Engineer: A lone phenylalanine sits among this site's aliphatic and polar residues. The target is a bacterial Tat pathway signal sequence domain protein: MAQDKPAAESAPKEAIDIELNKLEPGNNGCRAFMVMHNGTARTYSNLQLDLVVFDPKGIIVDQLAVDMAPLSAGKTMVKVFEIAGHDCGNFGRVLLNDVLTCKAGDAAVEHCIDLLVPTSRAPIGFIK

The starting minibinder has 63 residues: NVITILHNGKSYRLPWPKTEEEAEKAIEHIEFDEEDDEESREYVRETYAKILSRMFGREFYAR

Computed backbone of the complex, before any changes:
């Protein structure tokens, strides 16, 4: 059983913040800059995200798998990757669809999607 | 529409299958560059299998 006891009113909430900070043109696509903050006590050896990208009309453009690990407990880091084959103007929104692999050391971590808190400073949204 | 797997600075753009039959063919016929090492090929196969398994609600596996 998860240790879900009656809610502690002021208990700290563990979260992994992931901010879509910026999009800019790349050589063959759109470069995305993600600012990650690991607000949990775990150091992740894998945090493989399943992202779905929509165009401005809300139609799916692409689906991506990208691993944000390694991500040490308490660390803020930047992950940069290119979404090939698309101009940044093709995008209207990003969905954090699933977590495909989530490990701390050698141990699988359950329900990592529940820890992830997407936000955006880019002109498009990043939702869960 | 494609499924893109990002690994070690490279994008692997794979088919977005519409049926389980298409998915079975797609995972068996992943095109790699000659220079792609075995670690990268395995990573891509395993990741694609995970995506397809969730998409269709049953297990796919890498060859």
């Amino acid at each position: 059983m998860a240790q879900d006891k009656p809610a502690a009113e002021s208990a700290p909430k563990e979260a992994i913040d992931i901010e879509l900070n910026k999009l800019e043109p790349g050589n063959n696509g759109c470069r995305a800059f993600m600012v990650m903050h690991n607000g949990t006590a775990r150091t992740y050896s894998n945090l493989q995200l399943d992202l779905v990208v929509f165009d401005p009309k809300g139609i799916i453009v692409d689906q991506l798998a990208v691993d944000m690990a390694p991500l040490s407990a308490g660390k803020t880091m930047v992950k940069v990757f290119e979404i090939a084959g698309h101009d940044c103007g093709n995008f209207g929104r990003v969905l954090l669809n699933d977590v495909l692999t989530c490990k701390a050391g050698d141990a699988a971590v359950e329900h990592c999607i529940d820890l992830l808190v997407p936000t955006s400073r880019a002109p498009i949204g990043f939702i869960k | 529409n494609v499924i893109t797997i990002l690994h070690n600075g490279k994008s692997y753009r794979l088919p977005w299958p519409k049926t389980e039959e298409e998915a079975e063919k797609a995972i068996e016929h992943i095109e790699f560059d000659e220079e792609d090492d075995e670690e990268s090929r395995e990573y891509v196969r395993e990741t694609y299998a995970k995506i397809l398994s969730r998409m269709f609600g049953r297990e796919f596996y890498a060859r």

How do they meet?

Analyst: All structures and outcomes here are computed predictions, not measurements. The binder's first strand pairs with the target backbone at Gln63 and Ala65, near that phenylalanine, Phe81. Its second helix lies against target Gln48 and Leu100.

Engineer: Is Trp16→Arg, in a binder loop, likely to harm binding?

Analyst: No, it is predicted to help. Tryptophan rests against target Ile60, Asp62 and Gln63, whereas arginine hydrogen-bonds to Gln63. A positive side chain may suit the acidic neighborhood of Asp62. This candidate becomes the parent, the design that further substitutions build on.

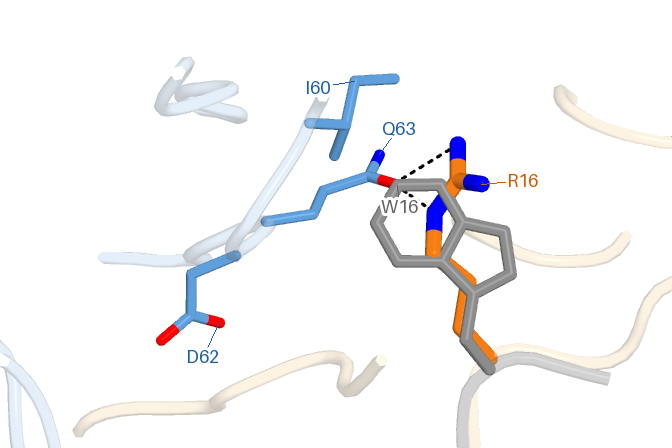
Trp16→Arg beside target Ile60, Asp62 and Gln63, with the old side chain gray, the new one orange and target residues blue. Here and below, any dashes link polar atoms that lie close in one sampled model; the discussion ignores those that don't recur across predictions.

Engineer: Would ordering Leu6→Met, in the first strand, give me a better binder?

Analyst: No, an equivalent one is expected, so the parent stays. Methionine keeps the backbone bond to target Ala65 and the packing against Val66 and Phe81. It also reaches Leu64, without evident benefit.

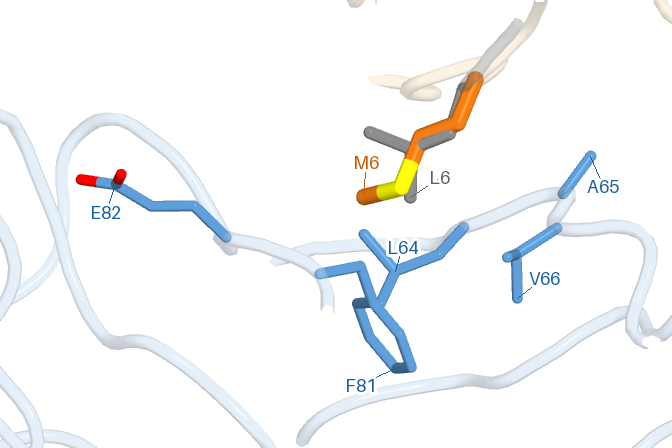
Leu6→Met among target Leu64, Val66 and Phe81.

Engineer: Where does Lys50→Tyr, in the second helix, stand relative to the parent?

Analyst: Behind it, as modelled. Tyrosine still lies against target Leu100 but drops lysine's hydrogen bond to Thr101, and binder Arg54 loses its Leu100 contact. Lysine's flexible chain and polar tip probably fit better than a ring.

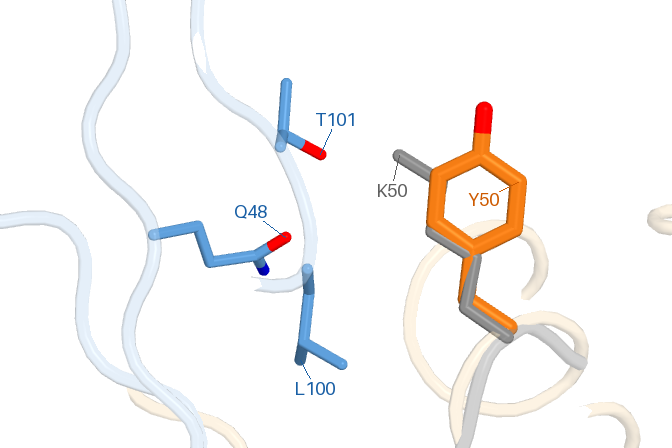
Lys50→Tyr near target Gln48, Leu100 and Thr101.

Engineer: Which way does binding move with Ser11→Gly and Arg13→Lys in the second strand, plus Arg54→Lys and Met55→Tyr in the second helix?

Analyst: Downward, in the prediction. Lys13 preserves the contacts with target Asp62 and Ala84. Lys54 keeps the salt bridge to target Asp98 but loses the hydrogen bond to Val99's backbone. Binder positions 11 and 55 give up marginal contacts, and Asn1 loses its bond to target Ile60. No single substitution can be blamed.

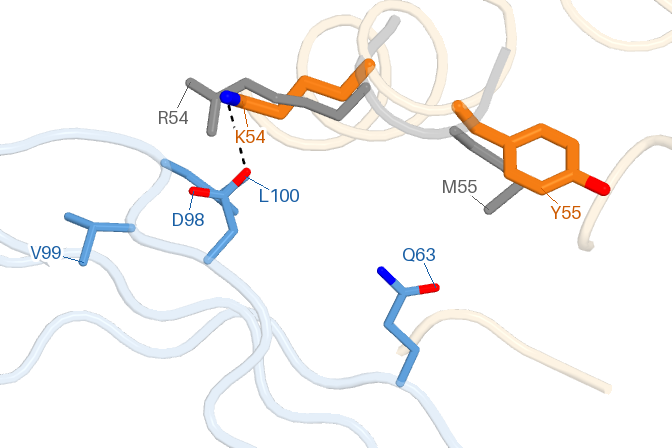
Arg54→Lys and Met55→Tyr with target Gln63, Asp98, Val99 and Leu100.

Engineer: Is Val2→Ile predicted to strengthen or weaken binding?

Analyst: Neither. Both residues bond to target Gln63 through the first strand's backbone, which presumably gains nothing from an extra carbon.

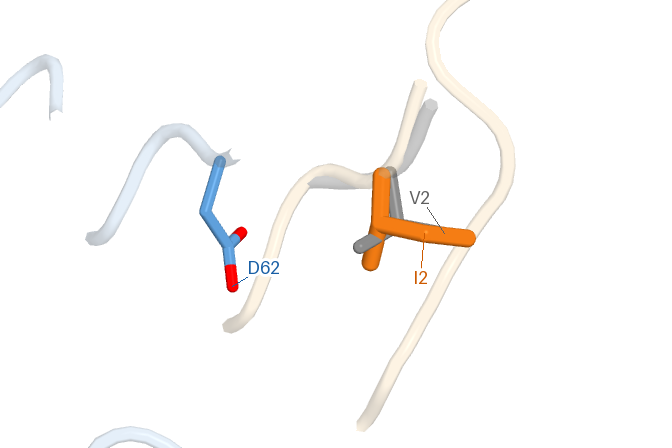
Val2→Ile beside target Asp62.

Engineer: Is Ile5→Thr, along the same strand, likely to be harmful?

Analyst: No, it is predicted to be neutral. Threonine only grazes target Ala65, where isoleucine packs, and binder Asn1 loses its bond to target Ile60. Neither contact seems essential.

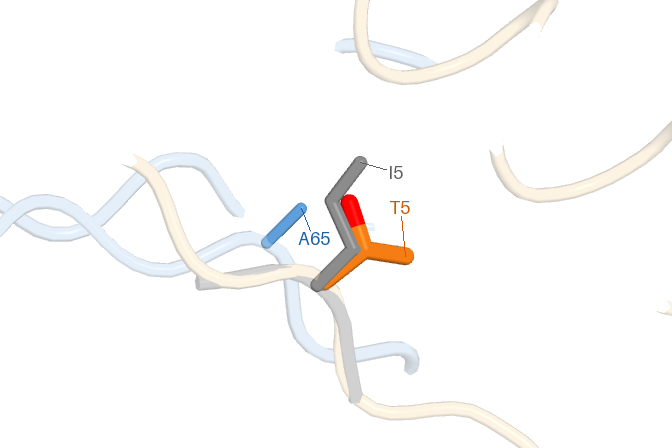
Ile5→Thr next to target Ala65.

Engineer: Would Tyr43→Met, in the second helix, give me a better binder?

Analyst: No, a worse one is predicted. Tyrosine hydrogen-bonds to target Gln48, which methionine merely brushes. Binder Thr47 gains packing against that glutamine, apparently too little to replace the polar bond.

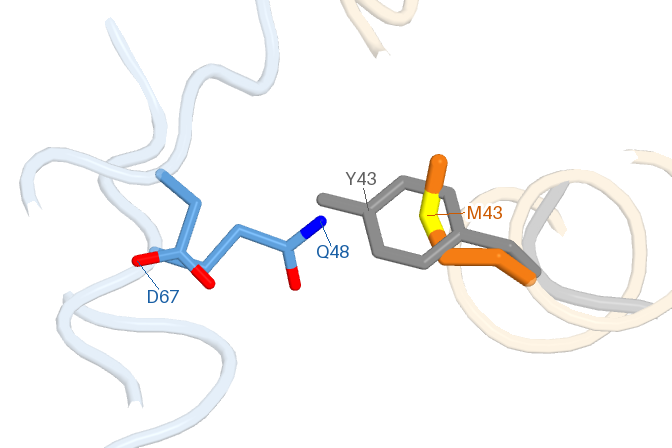
Tyr43→Met near target Gln48 and Asp67.

Engineer: Where does a candidate with Asn1→Tyr, Ile3→Tyr, Arg13→Phe and Arg54→His stand?

Analyst: Far behind the parent in predicted binding. The tyrosines spread along target Ile60 through Ala65, and Tyr3 hydrogen-bonds to target Asp50. However, both arginine salt bridges, to target Asp62 and Asp98, disappear, along with binder Val2's backbone pairing and Leu6's contact with target Phe81. Added bulk seems a poor trade for these, though the substitutions' effects cannot be separated.

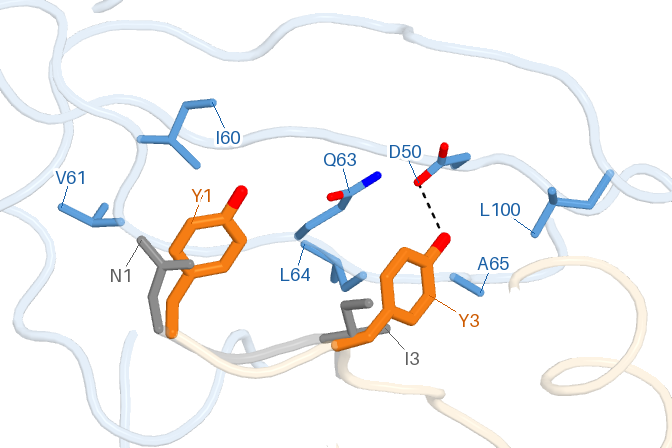
Ile3→Tyr and Asn1→Tyr with target Asp50, Ile60, Val61 and Gln63.

Engineer: Which way does binding move with Thr4→Ser, in the first strand?

Analyst: No shift is predicted. Serine retains the hydrogen bond to target Asp62, the backbone pairing with Gln63 and Ala65, and the contact with Leu64. Threonine's methyl group looks dispensable.

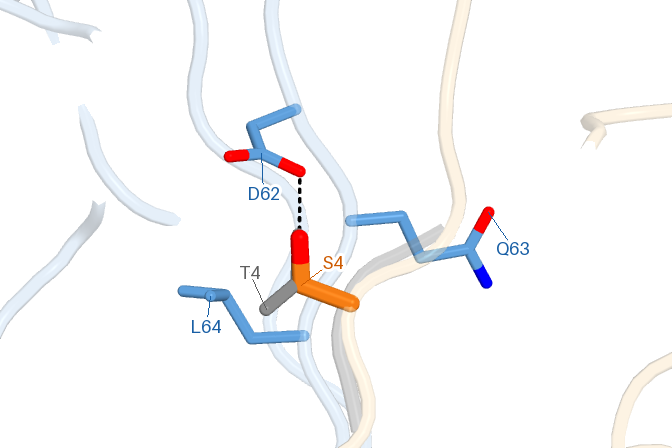
Thr4→Ser beside target Asp62, Gln63 and Leu64.

Engineer: Do Ile3→Arg, Leu6→Val, Ile51→Val and Arg54→Leu together strengthen or weaken binding?

Analyst: They are predicted to weaken it. Arg3 gains a salt bridge to target Asp50, and Val6 keeps leucine's contacts. But Val51 and Leu54 scarcely reach target Leu100, and bonds to target Asp98, Val99 and Thr101 vanish, as does binder Val2's backbone pairing. The looser helix may outweigh the gains.

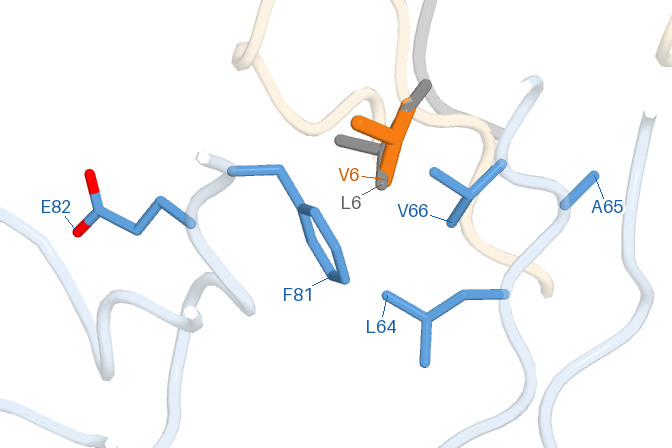
Leu6→Val among target Leu64, Val66 and Phe81.

Engineer: Is combining Arg13→Ser, Arg16→Ile, Tyr43→Leu and Arg54→Ser likely to be harmful?

Analyst: Yes, the predicted harm is large. The parent's residues make polar bonds to target Asp62, Gln63, Gln48 and Asp98, respectively. Removing them together plausibly leaves too few anchors, but this candidate cannot be placed reliably, so its contacts are unknown.

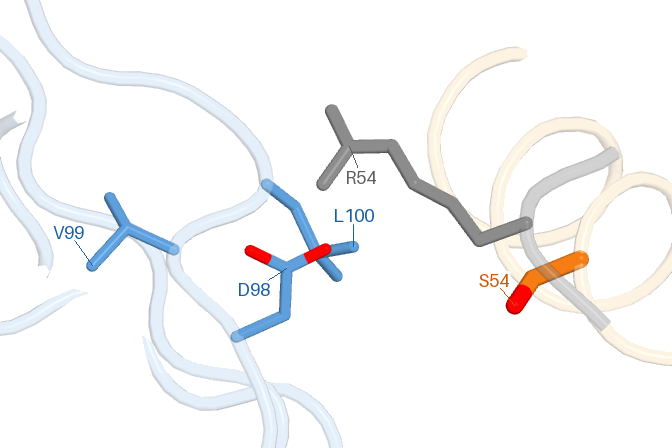
Arg54→Ser with target Asp98, Val99 and Leu100.

Engineer: Would ordering Ile51→Lys, in the second helix, improve on the parent?

Analyst: No, a far worse binder is expected. Isoleucine nestles against target Leu100, while with lysine no trustworthy arrangement emerges. The cost of burying a charge in a hydrophobic contact is a possible reason.

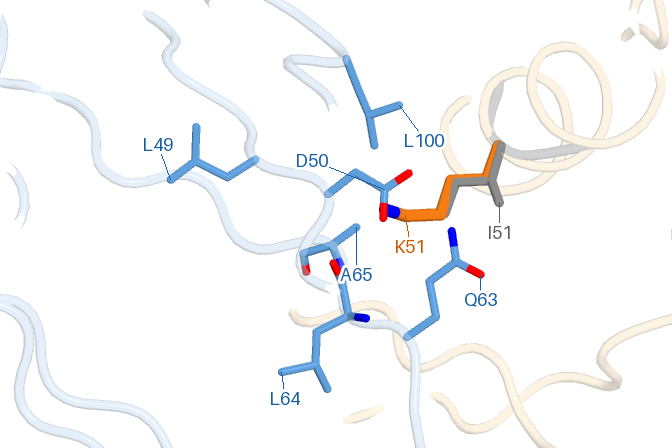
Ile51→Lys overlaid on the parent's pose, near target Asp50, Ala65 and Leu100.

Engineer: Where do Thr4→Ile, Arg13→Asp, Lys50→Gln and Arg54→Thr leave the design?

Analyst: Far behind the parent, as computed. The binder shifts, and its Val2 and Leu6 lose their backbone pairing. Ile4 and Thr54 make only glancing contacts, though Gln50 holds on to target Leu100. Both arginine salt bridges go, and Asp13 may repel target Asp62, but that effect is not isolated.

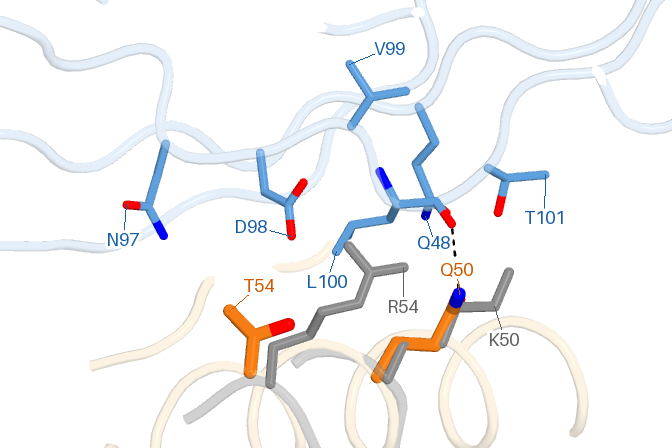
Lys50→Gln and Arg54→Thr near target Asp98, Leu100 and Thr101.

Engineer: Which way does binding move with Asn1→Gly, Val2→Thr, Ile5→Val and Leu6→Phe?

Analyst: Upward, by prediction, and this candidate becomes the parent. Phe6 keeps leucine's contacts, including target Val66 and Phe81, and adds Leu64 and Glu82. Thr2 adds a hydrogen bond to target Asp62, Val5 still meets target Ala65, and Gly1 gives up the bond to target Ile60, which binder Arg16 now leans on. Fuller packing and the new polar bond may both help, but the credit belongs to the group.

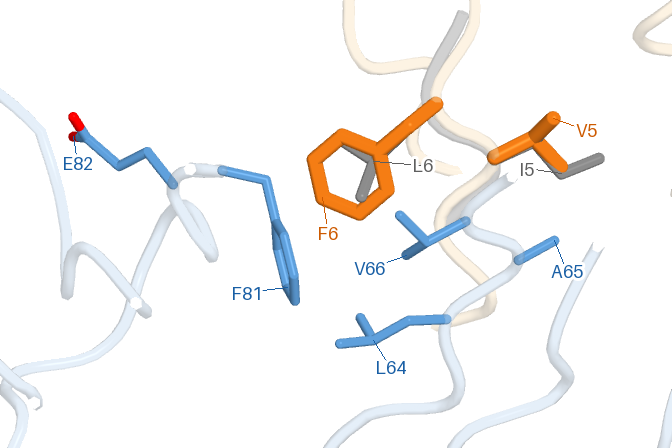
Leu6→Phe and Ile5→Val with target Leu64, Ala65, Val66, Phe81 and Glu82.

Engineer: Is Thr4→Ile alone predicted to strengthen or weaken this parent's binding?

Analyst: Neither, so threonine stays. Backbone pairing with target Gln63 and Ala65 survives, while packing against Asp62 and Leu64 replaces the hydrogen bond to Asp62. The backbone seems to matter more here than the hydroxyl.

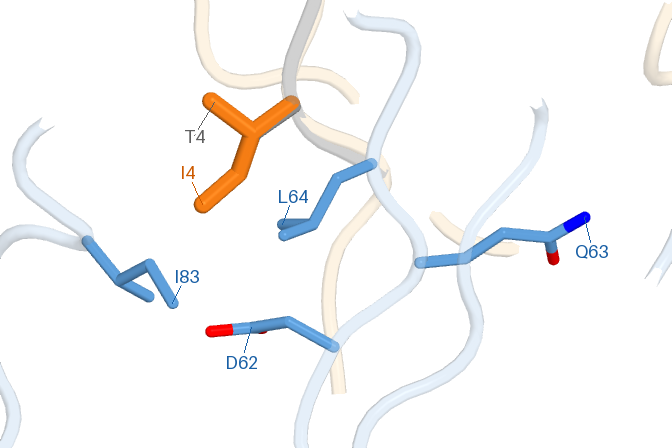
Thr4→Ile beside target Asp62, Gln63, Leu64 and Ile83.

Engineer: Is Arg13→Lys alone likely to be harmful?

Analyst: No, it is predicted to be neutral, and arginine stays. In this parent, arginine simply rests on target Ala84. Lysine adds a bond to that residue's backbone and a salt bridge to target Asp62, so the contacts do not explain the lack of gain.

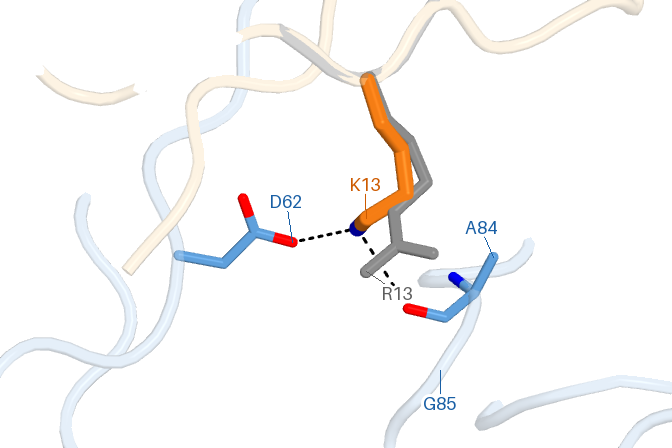
Arg13→Lys near target Asp62, Ala84 and Gly85.

Engineer: Which design comes out best overall?

Analyst: The one carrying Asn1→Gly, Val2→Thr, Ile5→Val, Leu6→Phe and Trp16→Arg. It has a confidently modelled interface and is predicted to bind better than the start: GTITVFHNGKSYRLPRPKTEEEAEKAIEHIEFDEEDDEESREYVRETYAKILSRMFGREFYAR

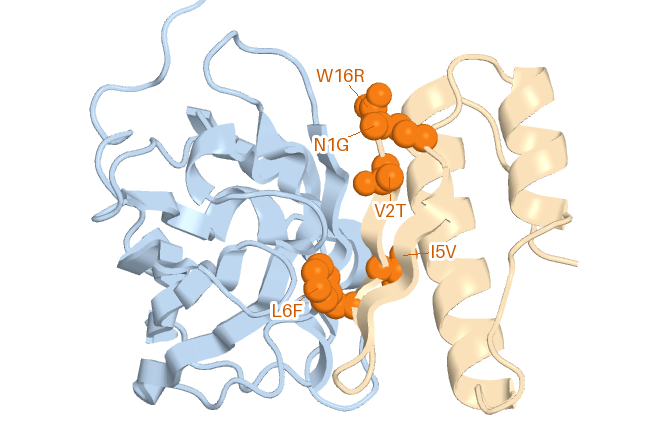
The final complex, with the target pale blue, the binder pale orange and side chains that differ from the start as orange spheres.

Engineer: What does this target want from a binder?

Analyst: The predictions favor a strand whose positions 2, 4 and 6 pair with the backbone of target Gln63 and Ala65. Its side chains tolerate variation, with a hydrophobic residue at 6 facing target Val66 and Phe81. The best combination includes Phe6 and Thr2. Binder position 16 does better with arginine than tryptophan, and 13 accepts arginine or lysine.

The helix appears less forgiving. The predictions favor Tyr43 bonding to target Gln48, Lys50 reaching target Thr101, and hydrophobic Ile51 against target Leu100. Arg54, paired with target Asp98, also looks worth keeping, although it is only ever replaced alongside other residues. They disfavor a charge at 51, losing the hydrogen bonds at 43 or 50, and stripping several polar anchors at once.